The target is a nucleotidyltransferase domain-containing protein.

Target sequence: MSIKESYGRNRAIRRFVKKAKELLSDELIDILIYGSVVRGEAKPESDIDVIVIVNREEFESQMKLASLAFDVLMDTGEYISVQAVKLEDFNRDTIFMRNVREEAIHVV

Starting minibinder sequence: MEIERLIKLIEKLFKKIKDADDEKIRRIFRIYLKVLVFEVAAFPFPEDGGGDEDGDSKLEKIREHLKFIFFLVQFKKRQKR

In silico complex, binder last:
Amino acid sequence: MSIKESYGRNRAIRRFVKKAKELLSDELIDILIYGSVVRGEAKPESDIDVIVIVNREEFESQMKLASLAFDVLMDTGEYISVQAVKLEDFNRDTIFMRNVREEAIHVV
Amino acid sequence: MEIERLIKLIEKLFKKIKDADDEKIRRIFRIYLKVLVFEVAAFPFPEDGGGDEDGDSKLEKIREHLKFIFFLVQFKKRQKR
């Protein structure tokens, strides 16, 4: 992975995190990055996989975060795949959530 | 905003949808992509400035279509959990 690809992803992540904090305020519990980027397996076309843990308004948060991710895509070219998840759903014992909990990097 | 940059973003979204398991989402994206490419190819650039408002309106429509496709892809991934 080239240094320029690392800089592009880091810039996109920082912008997303800053704006997500502003958009969600008290609704925001945590932001997790997972998937190929954190495993060191990302290719130039790889998504940045993000879970945002929220308090109550899962659907409204999802819409806001997807709109933000679109703005980041248009501005930086980096594709963020984002899911808003309630804490209770994140804590459920599923294969997917287990894998996220094992590998994710907390960025809040 | 350059149309070439916009086309590259559309191609990036298409790759994500092409690899998706949901054939219905892929068909929807391909139809929208074909329509958007046709509209972009028919888009008259106002080199003398006479059609600036029409040009911006068409680019805005393209962006709104891309945003809609983007939301469908995000929603599909959410259903996988």
């Amino acid at each position: 992975m080239s240094i320029k690809e690392s800089y592009g992803r880091n810039r996109a992540i920082r912008r997303f995190v800053k704006k997500a904090k502003e958009l969600l305020s008290d609704e925001l519990i945590d932001i997790l990055i997972y998937g190929s980027v954190v495993r060191g397996e990302a290719k130039p076309e790889s998504d940045i996989d993000v879970i945002v843990i929220v308090n109550r308004e899962e659907f409204e948060s999802q819409m806001k975060l997807a709109s933000l991710a679109f703005d980041v895509l248009m501005d930086t070219g980096e594709y963020i795949s984002v899911q808003a998840v309630k804490l209770e759903d994140f804590n459920r014992d599923t294969i997917f959530m287990r894998n996220v909990r094992e590998e994710a990097i907390h960025v809040v | 905003m350059e149309i070439e940059r916009l086309i590259k973003l559309i191609e990036k979204l298409f790759k994500k949808i092409k690899d998706a398991d949901d054939e219905k989402i892929r068909r929807i994206f391909r139809i929208y992509l074909k329509v958007l490419v046709f509209e972009v190819a028919a888009f008259p650039f106002p080199e003398d400035g006479g059609g600036d408002e029409d040009g911006d309106s068409k680019l805005e429509k393209i962006r709104e279509h891309l945003k809609f496709i983007f939301f469908l892809v995000q929603f599909k991934k959410r259903q996988k959990r």

Every structure and binding outcome here is a computed prediction, and none has been measured.

## L9I+F70Q+F71V

In the starting binder, our first template, Leu9 touches target Leu73, and Phe71 lies against target Met63, Ala66 and Ser67. Binder Phe70 sits among the target's Ala66, Ala69, Phe70, Leu73 and Tyr79. What happens with L9I+F70Q+F71V?

The predicted effect is strongly negative, and the template stays. The candidate has no reliable bound position. Removing two aromatic rings from a largely nonpolar patch probably costs packing, though the three mutations cannot be judged separately.

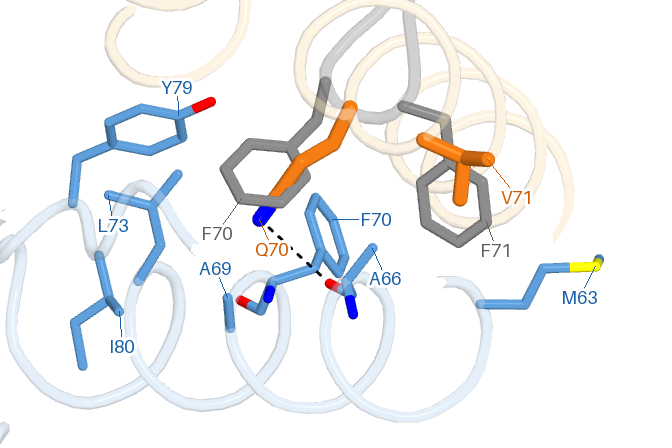
F70Q and F71V near target Met63, Ala66, Phe70 and Leu73, with old side chains gray, new ones orange and target residues blue. Here and below, any dashes link polar atoms that lie close in one sampled model; only those that persist from model to model count as bonds in the text.

## K12Q+Q74L

Lys12, on binder helix 1, rests against target Tyr79, while Gln74, on helix 3, hydrogen-bonds to the backbone of target Ile80 and Val82. How does K12Q+Q74L fare?

It scores far below the template and is dropped, with no dependable placement on the target. Leucine's side chain cannot hydrogen-bond to a strand backbone, which is a plausible cause, but K12Q may contribute.

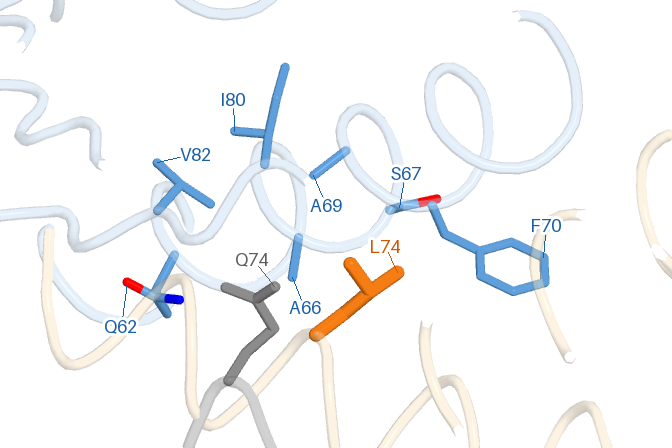
Q74L, laid onto the earlier design's pose, near target Ala66, Ile80 and Val82.

## F70W

Binder Phe70, on helix 3, fits between the target helix bearing Ala66 and Leu73 and the strand bearing Tyr79. What does the larger ring of F70W do there?

It is expected to reduce affinity sharply, so phenylalanine stays. No trustworthy complex emerges. Since tryptophan is also aromatic, the likely problem is its size and shape.

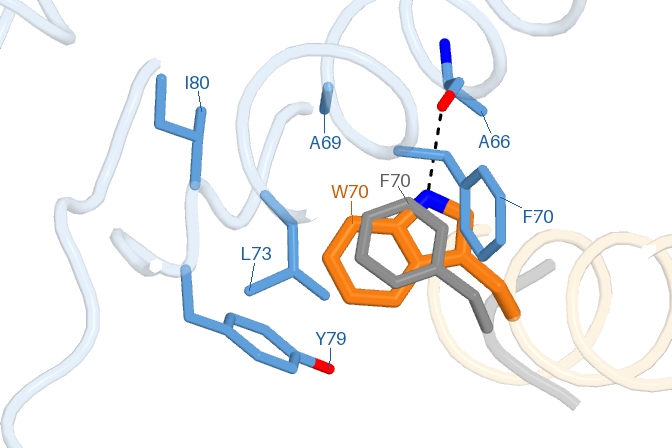
F70W among target Ala66, Ala69, Phe70, Leu73 and Tyr79.

## R81I

Arg81, the binder's C-terminal residue, only grazes target Gln83 and Phe96. Does the nonpolar side chain of R81I make a difference?

The predicted effect is about neutral, and the template is unchanged. Ile81 settles against both target residues, and binder Gln74 gains a backbone hydrogen bond to target Gln83. Added contacts need not bring a predicted gain.

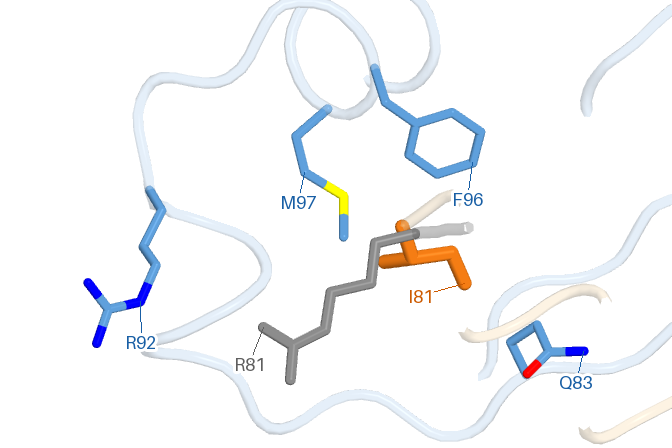
R81I beside target Gln83 and Phe96.

## L13Y+K67R

Leu13, on binder helix 1, brushes target Tyr79. Lys67, on helix 3, hydrogen-bonds to target Ser67 and lies against both that serine and target Phe70. What should we expect from L13Y+K67R?

This candidate scores below the template and is set aside. Its placement is too uncertain for contacts to explain why. Both mutations add bulk, and either could be responsible.

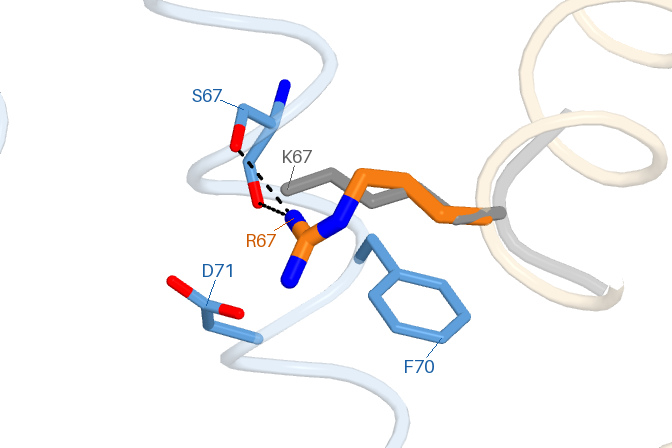
K67R beside target Ser67, Phe70 and Asp71.

## R78I

Arg78, late in binder helix 3, forms a salt bridge with target Glu58, touches Gln62 and hydrogen-bonds to the backbone of Ala84. What comes of exchanging it for a short, branched hydrocarbon in R78I?

The mutation is expected to enhance affinity, and this candidate becomes the template. Ile78 gives up the old contacts and leans on target Gln83. Binder Lys77 gains a salt bridge with target Asp47, and binder Arg81 a hydrogen bond to target Tyr34. Perhaps the smaller residue lets the helix end settle better against the target's strands.

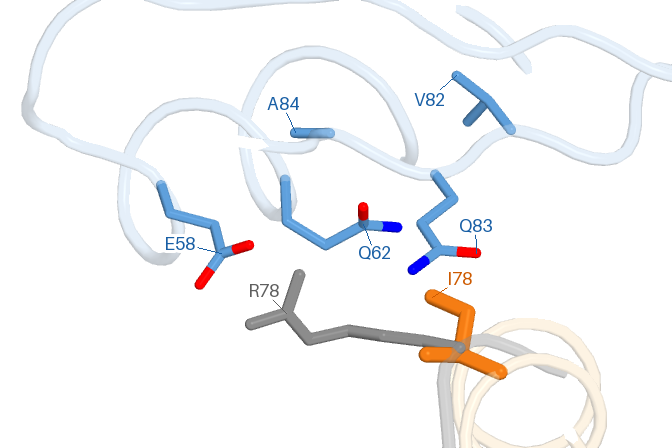
R78I with target Glu58, Gln62, Gln83 and Ala84.

## R81E

Binder Arg81 now hydrogen-bonds to target Tyr34 and Gln83 and rests against Gln83 and Phe96. What follows if R81E reverses its charge?

The predicted effect is negative, so arginine stays. Glu81 keeps the Phe96 contact but loses both hydrogen bonds. That loss probably outweighs the new contacts between the binder's N-terminal region and target Met74 and Asp75.

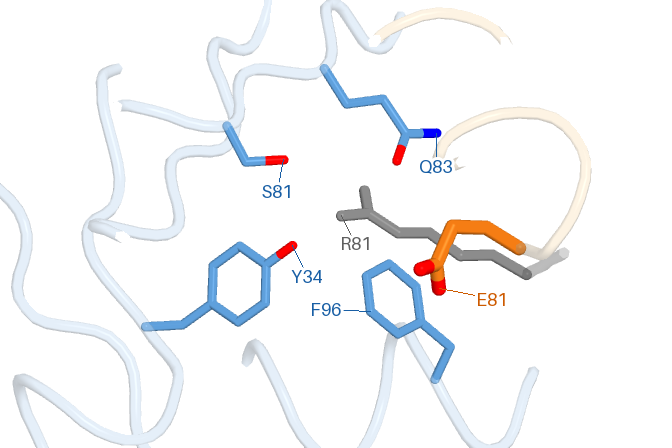
R81E with target Tyr34, Gln83 and Phe96.

## K67W

Binder Lys67 lies along target Phe70 and Ser67, hydrogen-bonding to the latter. How does a broad aromatic ring, K67W, compare?

It scores below the template and is not kept. Trp67 touches target Ala66, Ser67 and Phe70, but the hydrogen bond is gone, and binder Phe71 loses contact with Ala66 and Ser67. Despite gains elsewhere, at target Met74 and Tyr79, the ring seems to crowd a useful neighbor.

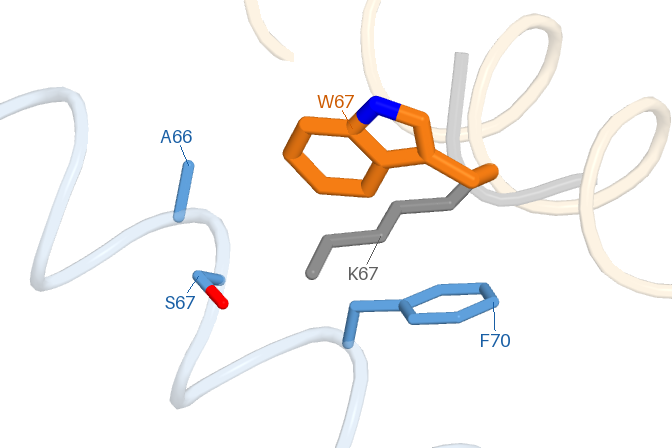
K67W against target Ala66, Ser67 and Phe70.

## F70I

Return to binder Phe70, surrounded by target Ala66, Ala69, Phe70, Leu73 and Tyr79. What about F70I, smaller but still hydrophobic?

It is expected to reduce affinity, and the template holds. Ile70 no longer reaches Ala69 or Leu73. The binder shifts, gaining contacts through helix 1 while its Lys67 loses the hydrogen bond to target Ser67. With tryptophan also disfavored, this site appears to select for phenylalanine's shape.

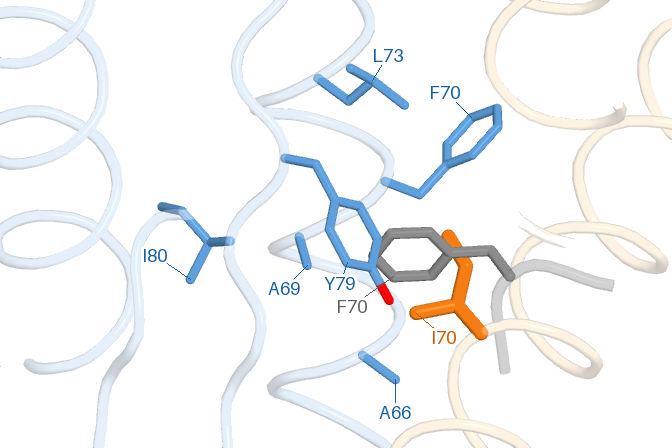
F70I among target Ala66, Ala69, Phe70, Leu73 and Tyr79.

## R30K+R81Q

Arg30, on binder helix 2, forms a salt bridge with target Asp47 and touches Tyr79. Binder Arg81 engages target Tyr34, Gln83 and Phe96. Where does R30K+R81Q land?

It scores about level with the template, which is retained. Lys30 makes no lasting target contact, while Gln81 preserves both hydrogen bonds and the Phe96 contact. Arg30's salt bridge and Arg81's charge may both be dispensable, unless opposing effects cancel.

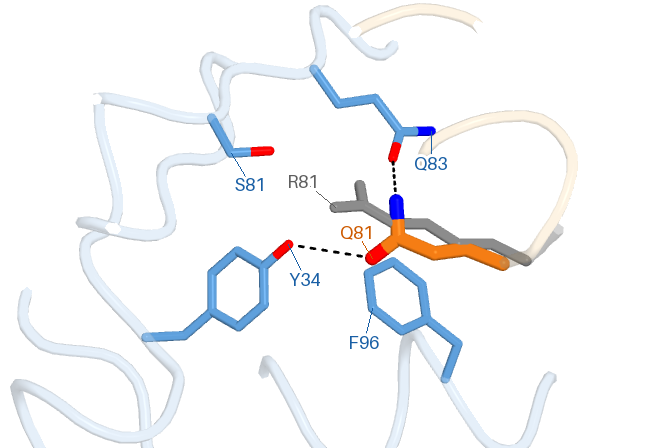
R81Q with target Tyr34, Gln83 and Phe96.

## R5K+R26E+P46D

Binder Arg5 on helix 1, Arg26 on helix 2 and Pro46 in a loop all lack persistent contact with the target. What does R5K+R26E+P46D do?

The predicted effect is positive, and all three mutations enter the template. Lys5 just skims target Met74 and Asp75, while Glu26 and Asp46 stay off the interface. Binder Leu9 now reaches target Met74 and binder Lys12 reaches target Leu73, although binder Arg63 loses target Met74 and binder Leu66 loses target Phe70. These contacts offer no clear explanation, and no single mutation can take the credit.

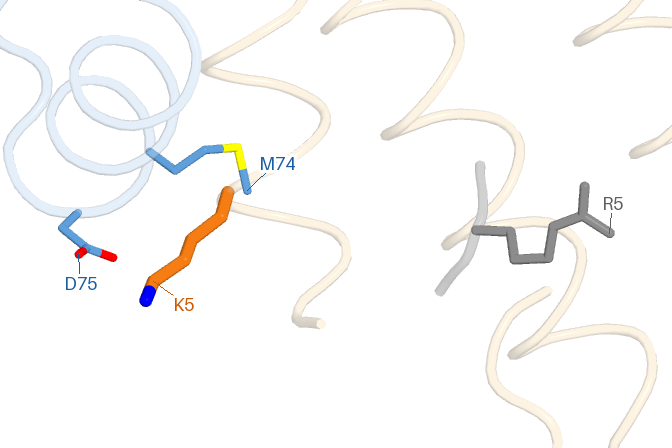
R5K near target Met74 and Asp75, with the old binder laid onto the candidate's pose.

## Q74R+R81I

Binder Gln74 still holds the backbone of target Ile80 and Val82, and binder Arg81 bonds to target Tyr34 and Gln83 while touching Phe96. How does Q74R+R81I turn out?

It is expected to reduce affinity greatly and is discarded, with no convincing bound arrangement. Both candidates that replace Gln74 fare very poorly, suggesting that its amide suits the strand. Still, R81I was neutral only before Arg81 had those hydrogen bonds, so it may share the blame.

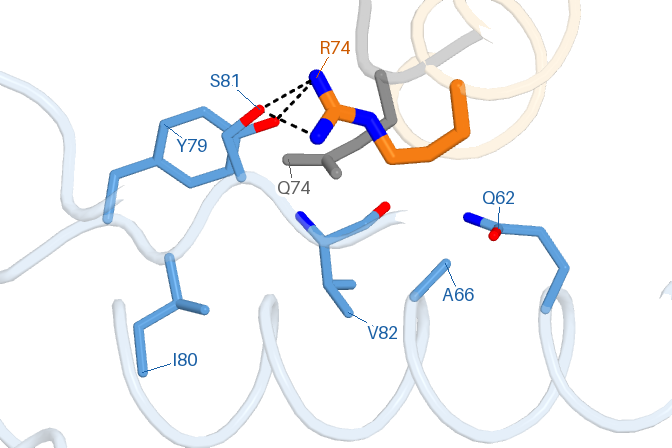
Q74R beside target Ile80, Ser81 and Val82.

## K67F+R81L

Binder Lys67 hydrogen-bonds to target Ser67, and binder Arg81 to target Tyr34 and Gln83, yet each also lies against a target phenylalanine. What if both become hydrophobic through K67F+R81L?

The candidate scores far below the template, and neither mutation is kept. It cannot be placed reliably on the target. Neither new side chain can make those hydrogen bonds, which may account for the result.

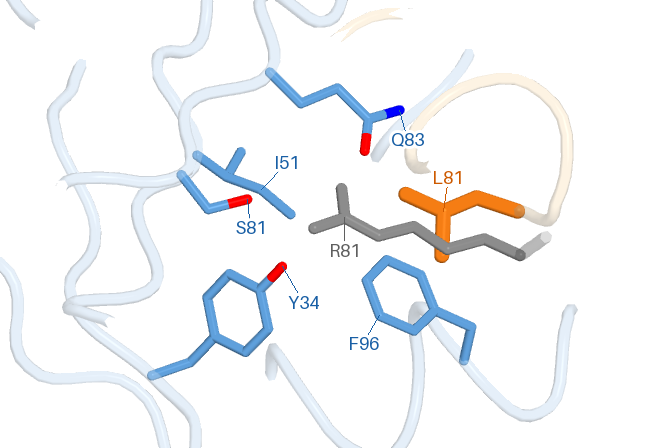
R81L near target Tyr34, Ile51, Gln83 and Phe96.

## K16H

Lys16, on binder helix 1, forms a salt bridge with target Asp47, hydrogen-bonds to the backbone of Glu45 and touches Tyr79. How much changes with K16H?

Predicted affinity is about the same, and lysine stays in the template. His16 rests against Asp47 and Tyr79 without either polar interaction, while binder Arg63 and Leu66 regain target Met74 and Phe70, respectively. That packing may compensate, or the polar links may be worth little.

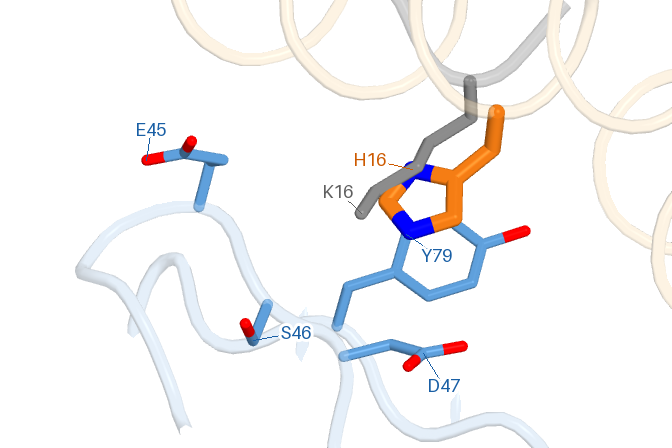
K16H with target Glu45, Asp47 and Tyr79.

## R81L

What does R81L do alone, replacing the binder arginine that bonds to target Tyr34 and Gln83 and touches Phe96?

The predicted effect is negative, leaving the template as it is. Leu81 keeps only Phe96, and binder Lys16 loses its bond to target Glu45, though some packing is gained elsewhere. The hydrogen bonds at position 81 seem to matter, and the neutral R81I candidate had none to lose. The drop is milder than with K67F+R81L, suggesting that K67F added harm there.

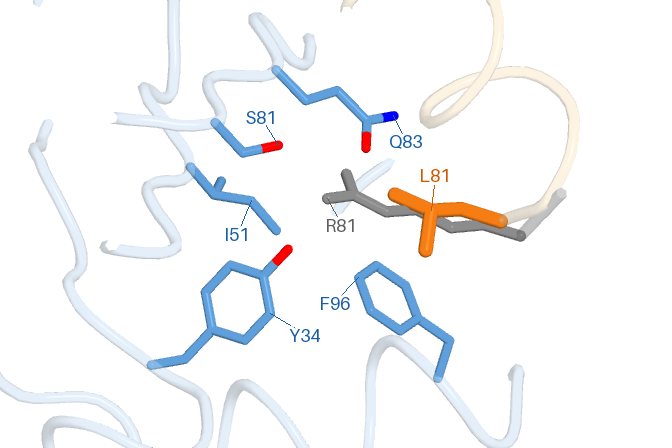
R81L with target Tyr34, Gln83 and Phe96.

## K12I+R81Q

Binder Lys12 now lies against target Leu73, and binder Arg81 retains its contacts with target Tyr34, Gln83 and Phe96. What is the effect of K12I+R81Q?

This candidate scores above the template and replaces it. Ile12 keeps the Leu73 contact, Gln81 keeps both hydrogen bonds and Phe96, and binder Arg63 regains target Met74. Isoleucine plausibly suits a leucine neighbor better than lysine does, but neither mutation is tested alone.

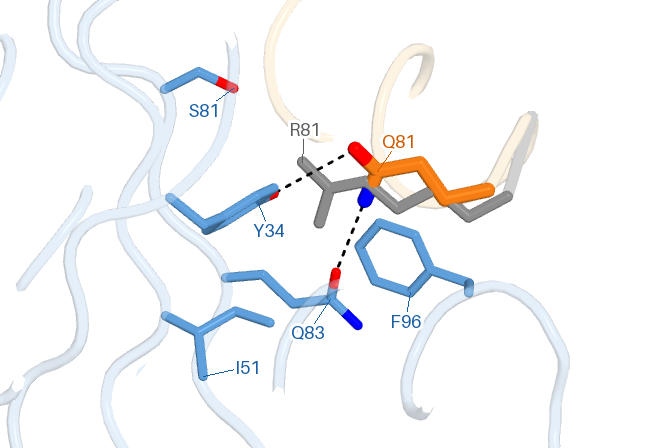
R81Q beside target Tyr34, Ile51, Gln83 and Phe96.

## What does this target want?

The best design carries R5K+K12I+R26E+P46D+R78I+R81Q. It scores far above the starting binder, and its interface is predicted with confidence.

Final sequence: MEIEKLIKLIEILFKKIKDADDEKIERIFRIYLKVLVFEVAAFPFDEDGGGDEDGDSKLEKIREHLKFIFFLVQFKKIQKQ

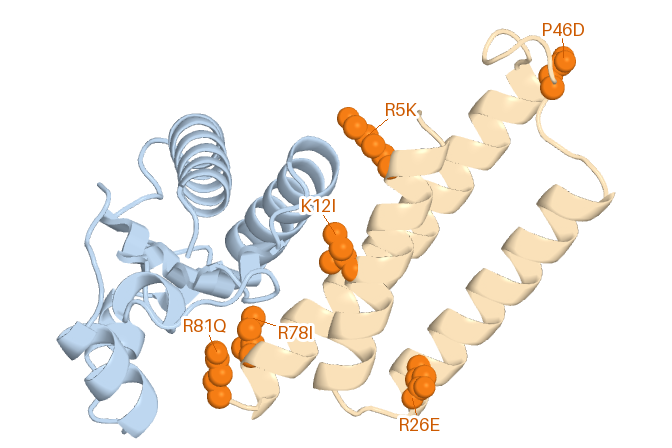
The whole final complex, with the target pale blue, the binder pale orange and side chains that differ from the start as orange spheres.

The predictions favor an interface carried by binder helix 3. Phenylalanine at position 70 fills the patch between target Ala66, Leu73 and Tyr79, where tryptophan and isoleucine both do worse. Binder Phe71 and Phe75 extend the packing toward target Met63, while nonpolar Leu9 and Ile12 from helix 1 cover target Leu73.

Around that core, they favor well-placed polar side chains on the binder: Gln74 for the backbone of target Ile80 and Val82, Lys67 for target Ser67, and glutamine or arginine at 81 for target Tyr34 and Gln83. Binder Lys77 pairs with target Asp47 and Asp49, though it is never varied. Isoleucine is preferred to arginine at binder position 78, and position 16 accepts lysine or histidine.

The predictions argue against resizing binder Phe70, placing an aromatic ring at 67, or using leucine or glutamate at 81. They also disfavor replacing Gln74, although that evidence comes only from paired mutations.